Substitutions in a nanobody designed against a Piscirickettsiaceae ferritin/DPS domain protein

The target, a ferritin/DPS domain-containing protein from Piscirickettsiaceae, had the sequence: MSVINQLKTIQADAHAYYLQLHQIHWLVQGTRFKAMHEMTEGYYERMSELYDDAAERLLQKGALPLLNLDELKAASTLPALTETRFDEKAVLAYVESMLAHWIKAFKALAEAAEAEDDRVTTAIADEQMEVLEKDDWMLKATKGEAVYK

The starting nanobody had the sequence: QVQLVESGGGLVQPGGSLRLSCAASGFTLSDYGVGWFRQDPGKEREFVAALSGGDDDTAYADSVKGRFTISRDNAKNTLYLQMNNPKPEDTAVYYCARTFQGDVTESVSLYPYWGQGTQVTVSS

Structure prediction before any mutation:
């Protein structure tokens, strides 16, 4: 898949994650509410930034980004999030799934960008993978999992 | 409310067959990655099989390949595990589970929603 097409998918999925993280942010319940509320806020703010960054990179490459809700829905790979209540376990599983999704997406983008000799898009993908590895460490620590040998 | 209910467990003889069912409610089964896991007392849940949302992609644990088949019936919103040629080591509680994404995964931590489980006992 081309760099252009992957950037469009990334734009659409960032927009979809932005909306779904708000849904979770509003509807999480439990003793860890405040922590989960703040975690999902941090992530939807990052999805807003990624949505814009993907669209602007498309323009820099001479392509139009996705411009409306119909285009964004059609290009997104995410299933609908229909639940109206979330506990901590569900929030942590959702975030883990999102991190795995982005690691896969940015690894694929880096590979396509290298094949097209697109050093700028490669650098963008590498920077995202650096941040995602930090997220993975933070998530493991939050779950109480071993973060070192 | 997301709900998964397993049925069809019981006693089966080696070389026989058994089909487990998982009735899903509160979501459309074909929108999500789903799977079967099993658990012995005192052990962690073990991956058995997964089926992607919307696609025909499947994944199986090596120990069940060629013997077990995962499938779904979209009209009934039901997931199945066909267990052919079961062995005594297949004795376990079997759980169905749902992810938040469409892809198959063997990782138990990516499944936030689980059924109550159904016991399968393979006599020796």
């Amino acid at each position: 898949m081309s760099v252009i097409n992957q950037l469009k998918t990334i734009q659409a999925d960032a927009h979809a994650y932005y909306l779904q993280l708000h849904q979770i942010h509003w509807l999480v319940q439990g003793t860890r509410f405040k922590a989960m509320h703040e975690m999902t806020e941090g992530y939807y703010e990052r999805m807003s930034e990624l949505y814009d960054d993907a669209a602007e990179r498309l323009l820099q490459k001479g392509a139009l980004p996705l411009l409306n809700l119909d285009e964004l829905k059609a290009a997104s790979t995410l299933p609908a999030l229909t639940e109206t209540r979330f506990d901590e376990k569900a929030v942590l599983a959702y975030v883990e799934s999102m991190l795995a999704h982005w690691i896969k997406a940015f690894k694929a983008l880096a590979e396509a960008a290298e094949a097209e000799d697109d050093r700028v898009t490669t650098a963008i993908a590498d920077e995202q993978m650096e941040v995602l590895e930090k997220d993975d460490w933070m998530l493991k620590a939050t779950k109480g999992e071993a973060v070192y040998k | 409310q997301v709900q998964l209910v397993e049925s069809g467990g019981g006693l089966v003889q080696p070389g026989g067959s058994l089909r487990l069912s998982c009735a899903a409610s509160g979501f459309t089964l074909s929108d999500y990655g789903v799977g079967w896991f099993r658990q012995d007392p005192g052990k962690e849940r073990e991956f058995v099989a997964a089926l992607s949302g919307g696609d025909d992609d499947t994944a199986y644990a090596d120990s069940v390949k060629g013997r077990f088949t995962i499938s779904r019936d979209n009209a009934k919103n039901t997931l199945y595990l066909q267990m052919n040629n079961p062995k005594p080591e297949d004795t376990a509680v079997y759980y169905c589970a749902r992810t938040f994404q469409g892809d198959v995964t063997e990782s138990v931590s990516l499944y936030p929603y689980w059924g109550q489980g159904t016991q399968v006992t393979v006599s020796s």

The site comprised the target's loop from Thr77 to Phe86 and nearby helical residues, including Ala90, Ala93, Tyr94, Glu96, Ser97 and Lys143. Residues are numbered sequentially along each chain, with no antibody numbering scheme. All structures and binding effects here were predicted by a model, and none was measured. Each design was built on the best so far, the incumbent, and compared with it.

The first design put tyrosine in place of Gly26, in the binder's CDR1, and the predicted effect was neutral. Both residues only grazed the target's Thr82, so the ring gained no useful contact. The starting design remained the incumbent.

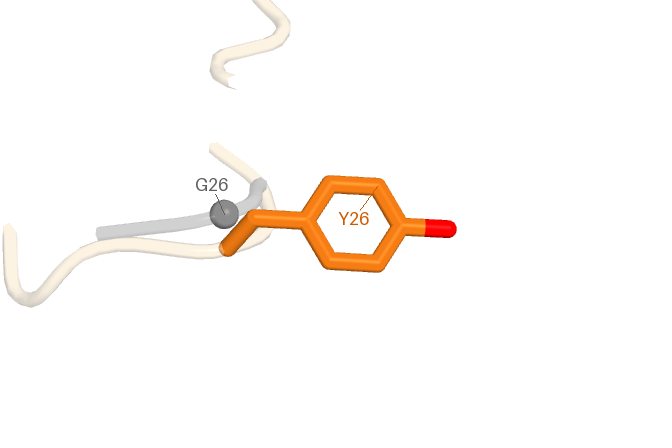
Tyrosine (orange) in place of Gly26 (gray), with no target residue (blue in the close-ups) near enough to be drawn. Each close-up shows one of several predicted models, with close polar atoms joined by dashes; the text counts only contacts that most of the models share.

Alanine in place of Arg98, in CDR3, made the nanobody far less likely to bind, by the model. The arginine had formed a salt bridge with the target's Glu83, and without it the nanobody could not be placed reliably. A methyl group supplies neither charge nor reach, which suggested that this pairing anchored the interface. Arg98 was kept.

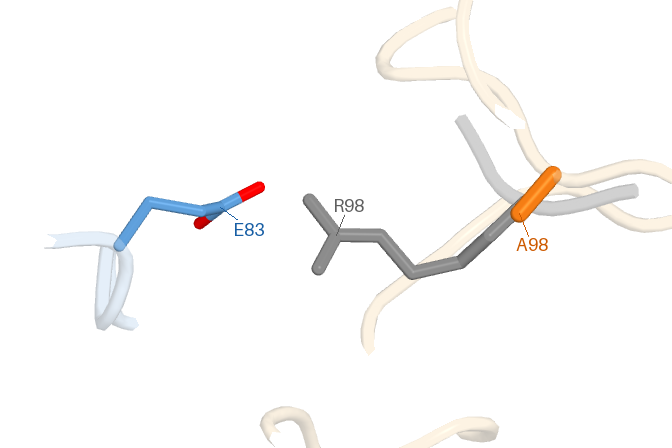
Alanine in place of Arg98, with the target's Glu83.

With serine in place of Gly26, predicted binding was essentially unchanged. The small polar side chain added nothing to the marginal contact with the target's Thr82, and it was not adopted.

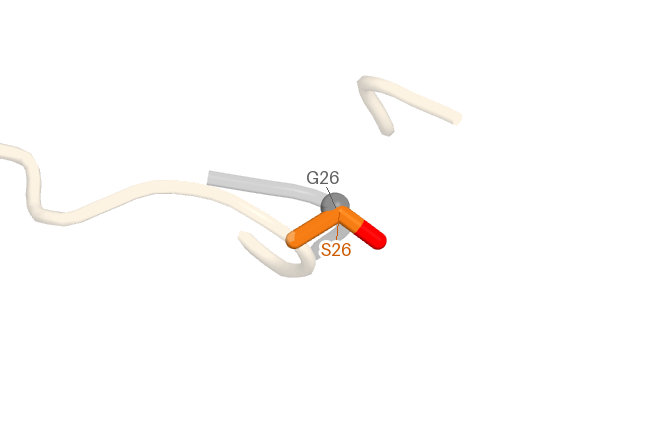
Serine in place of Gly26, with no target residue near enough to be drawn.

For tryptophan in place of Tyr113, in CDR3, the predicted effect was negative. Tyrosine had both rested against the target's Glu83 and hydrogen bonded to it, whereas tryptophan only rested there. The missing hydroxyl or a poorer fit of the larger ring may have been responsible. Tyr113 stayed.

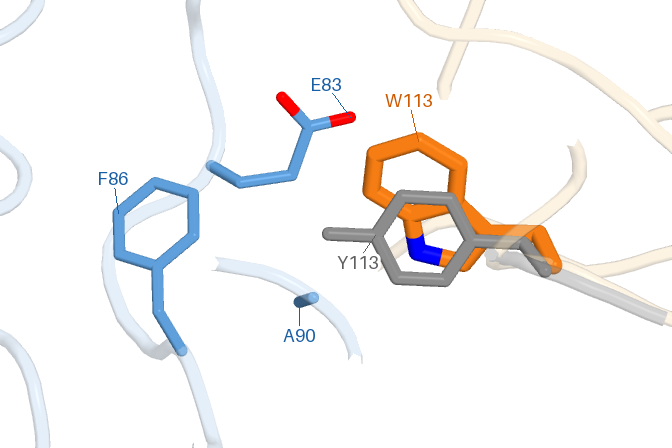
Tryptophan in place of Tyr113, with the target's Glu83, Phe86 and Ala90.

Arginine in place of Asp103, in CDR3, left the design less likely to bind, by the model. Aspartate had made a salt bridge with the target's Lys104. Arginine lay against that lysine and brought two positive charges together, probably exchanging attraction for repulsion. The incumbent stood.

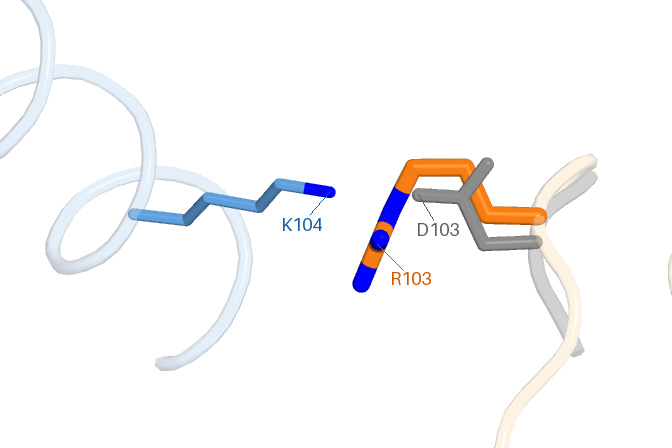
Arginine in place of Asp103, with the target's Lys104.

Valine in place of Gly26 made no appreciable difference to the prediction. Its branched, nonpolar side chain left the contact with the target's Thr82 as faint as before, consistent with a position at the rim of the interface. It was not carried forward.

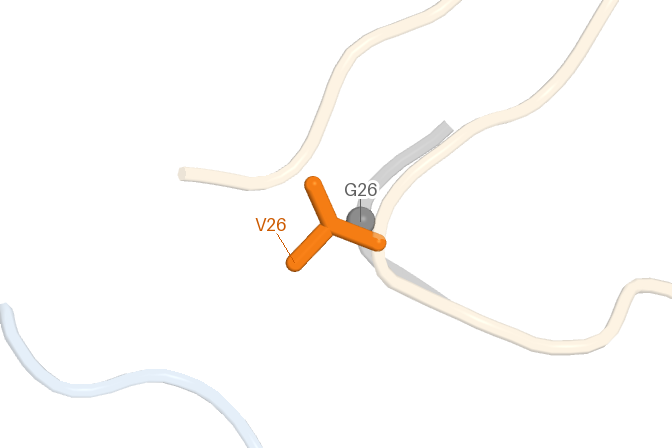
Valine in place of Gly26, with no target residue near enough to be drawn.

Leucine in place of Phe100, in CDR3, had a strongly negative predicted effect. The phenylalanine had nestled among the target's Leu81, Phe86, Ala90, Ala93 and Tyr94, a hydrophobic patch between loop and helix. With leucine, the model found no dependable arrangement of the complex. Hydrophobicity alone appeared insufficient, and the patch probably needed the broad, flat ring. Phe100 was retained.

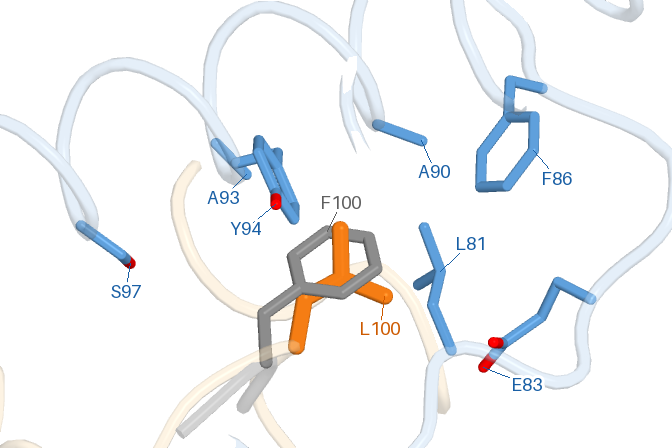
Leucine in place of Phe100, with the target's Leu81, Glu83, Phe86, Ala90, Ala93, Tyr94 and Ser97.

With arginine in place of Gly102, in CDR3, the nanobody was more likely to bind, by the model. Glycine had scarcely reached the target's Pro79. Arginine lay along that proline and hydrogen bonded to the backbone of the target's Thr77. Its hydrocarbon stem and polar tip seemed to suit a loop offering both a nonpolar ring and accessible backbone. This design became the incumbent.

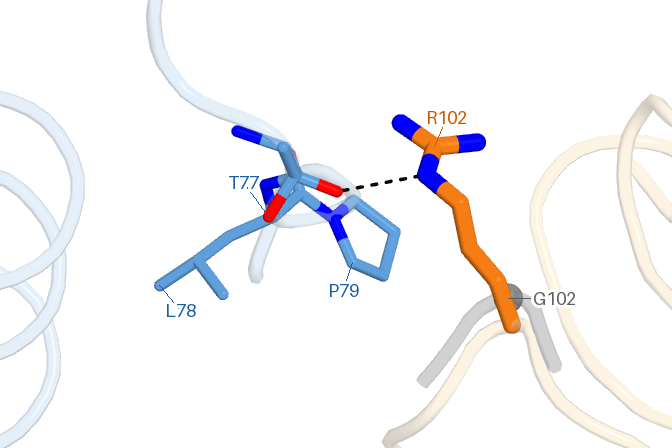
Arginine in place of Gly102, with the target's Thr77, Leu78 and Pro79.

The next design combined tyrosine in place of Gly26 with glutamate in place of Asp103, and the predicted effect was positive. The contacts did not explain this. In the incumbent, the backbone of Gly26 had hydrogen bonded to the target's Thr82, and Asp103 had paired with the target's Lys104, but the replacements only brushed those partners. The binder's Tyr113 also lost its hydrogen bond to Glu83, so that bond was apparently not essential. Tyr26 alone had been neutral earlier, but neither substitution was isolated on this background, and neither could be credited. Both passed into the new incumbent.

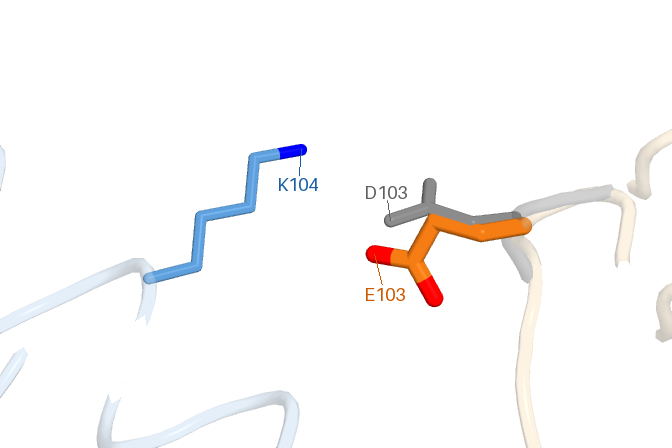
Glutamate in place of Asp103, with the target's Lys104.

Glutamine in place of Tyr26 left the design about as likely to bind, by the model. Like tyrosine, it met the target's Thr82 only glancingly, again suggesting that this side chain mattered little. Tyr26 remained.

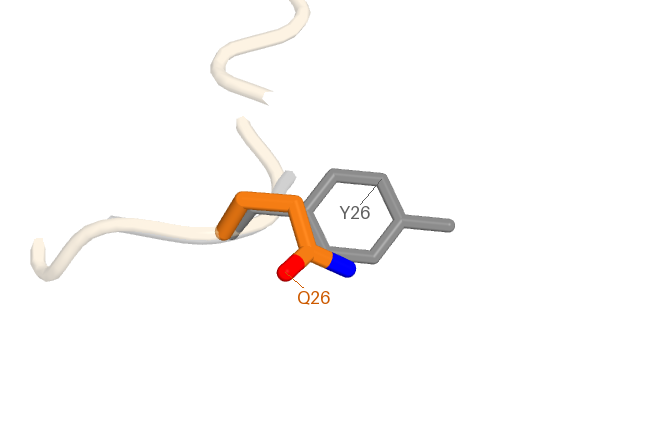
Glutamine in place of Tyr26, with no target residue near enough to be drawn.

The predicted effect of asparagine in place of Ser109, in CDR3, was negative. In the incumbent, serine hydrogen bonded to the target's Glu96 and Lys143. Asparagine lost those bonds and only skimmed the target's Ala93, Glu96, Lys143 and Glu145. A short hydroxyl side chain, able to donate and accept hydrogen bonds, probably fitted this spot better than the longer amide. Serine was kept.

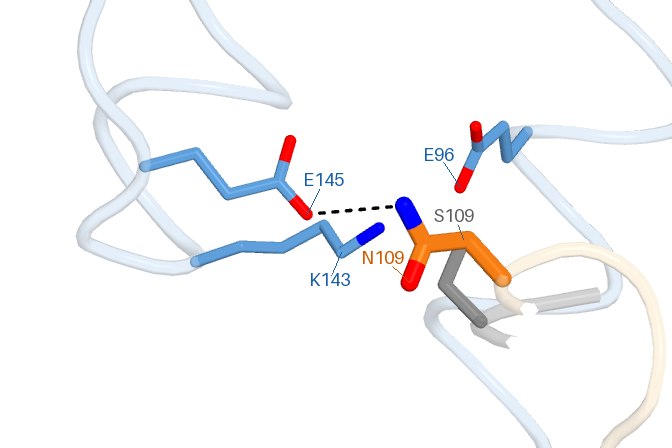
Asparagine in place of Ser109, with the target's Glu96, Lys143 and Glu145.

Glutamate in place of Ser109 made binding less likely, by the model. It too lost the serine's hydrogen bonds, and it placed a negative charge beside the target's Glu96 and Glu145. Repulsion plausibly added to the cost, which the return of the bond between the binder's Tyr113 and Glu83 did not offset. The incumbent was unchanged.

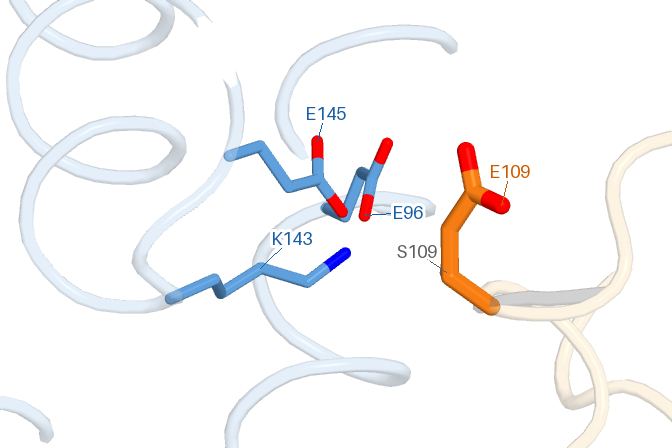
Glutamate in place of Ser109, with the target's Glu96, Lys143 and Glu145.

Asparagine in place of Gln101, together with aspartate in place of Glu103, had a negative predicted effect. Glutamine had hydrogen bonded to the target's Ser97, while the shorter asparagine made only faint contact with Ser97 and Pro79. Aspartate, like glutamate, stayed at the fringe of the target's Lys104. Elsewhere in the binder, Tyr113 regained its bond to Glu83, and Arg102 lost one that it made in the incumbent to the backbone of Leu78. Reduced reach in CDR3 was a plausible cause, but the two substitutions could not be separated. Neither was kept.

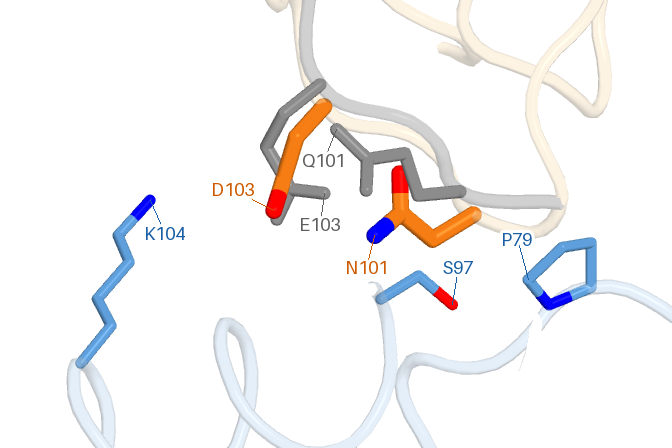
Asparagine in place of Gln101 and aspartate in place of Glu103, with the target's Pro79, Ser97 and Lys104.

For isoleucine in place of Leu29, in CDR1, combined with tyrosine in place of Arg102, the predicted effect was negligible. Neither residue at position 29 touched the target consistently. Tyrosine gave up the arginine's hydrogen bonds to the backbone of the target's Thr77 and Leu78, but lay against Leu78 and Pro79. Covering this loop may therefore have mattered more than any particular bond, although tyrosine was not tested alone. The incumbent stood.

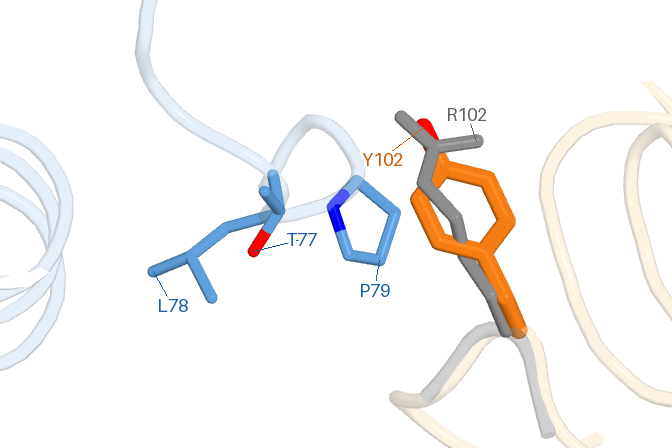
Tyrosine in place of Arg102, with the target's Thr77, Leu78 and Pro79.

Phenylalanine in place of Tyr32, in CDR1, made the nanobody more likely to bind, by the model. Tyrosine had rested on the target's Pro79 and hydrogen bonded to the backbone of Ala80. Phenylalanine lost that bond but contacted Leu81 as well as Pro79, suggesting that a wholly nonpolar ring suited these hydrophobic neighbors. Elsewhere in the binder, the Tyr26 backbone gained a hydrogen bond to Thr82, Tyr113 recovered its bond to Glu83, and Arg102 lost its bond to Leu78. These shifts may also have affected the result. The substitution was kept.

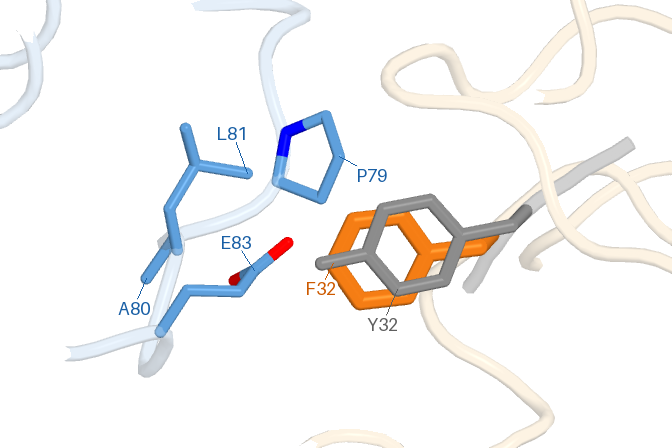
Phenylalanine in place of Tyr32, with the target's Pro79, Ala80, Leu81 and Glu83.

This last design was the best overall, carrying Tyr26, Phe32, Arg102 and Glu103. By the model, it was far more likely to bind than the starting nanobody, and its interface was predicted with confidence.

Its sequence was: QVQLVESGGGLVQPGGSLRLSCAASYFTLSDFGVGWFRQDPGKEREFVAALSGGDDDTAYADSVKGRFTISRDNAKNTLYLQMNNPKPEDTAVYYCARTFQREVTESVSLYPYWGQGTQVTVSS

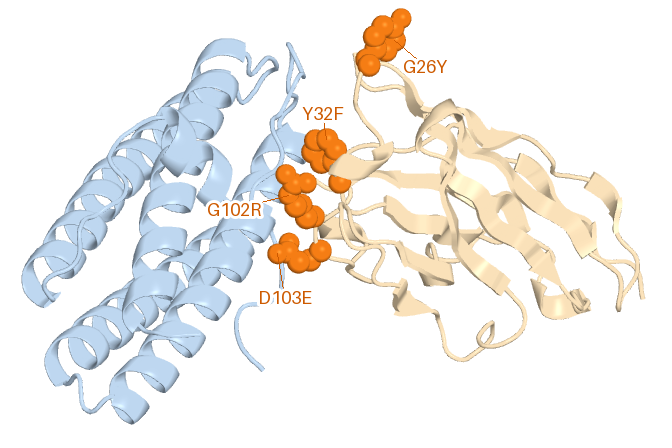
The final complex, with the target in pale blue, the binder in pale orange and the side chains that differ from the start as orange spheres.

Against this target, the predictions favored a binder anchored by Arg98, paired with the target's Glu83, and by Phe100, seated in the hydrophobic patch around the target's Leu81, Phe86 and Tyr94. The loop near the target's Pro79 was best served by a nonpolar ring at binder position 32 and a large side chain at 102, arginine or possibly tyrosine. The predictions also favored the binder's Tyr113 beside Glu83, the small hydroxyl of Ser109 at Glu96 and, less certainly, Gln101 reaching Ser97. The binder's Leu110 and Pro112 lay against the helical face but were never varied, while position 26 tolerated every side chain tried. The changes to avoid, by the model, were smaller side chains at 98 or 100, larger ones at 109 or 113, a positive charge facing the target's Lys104, and a negative charge near its Glu96 and Glu145.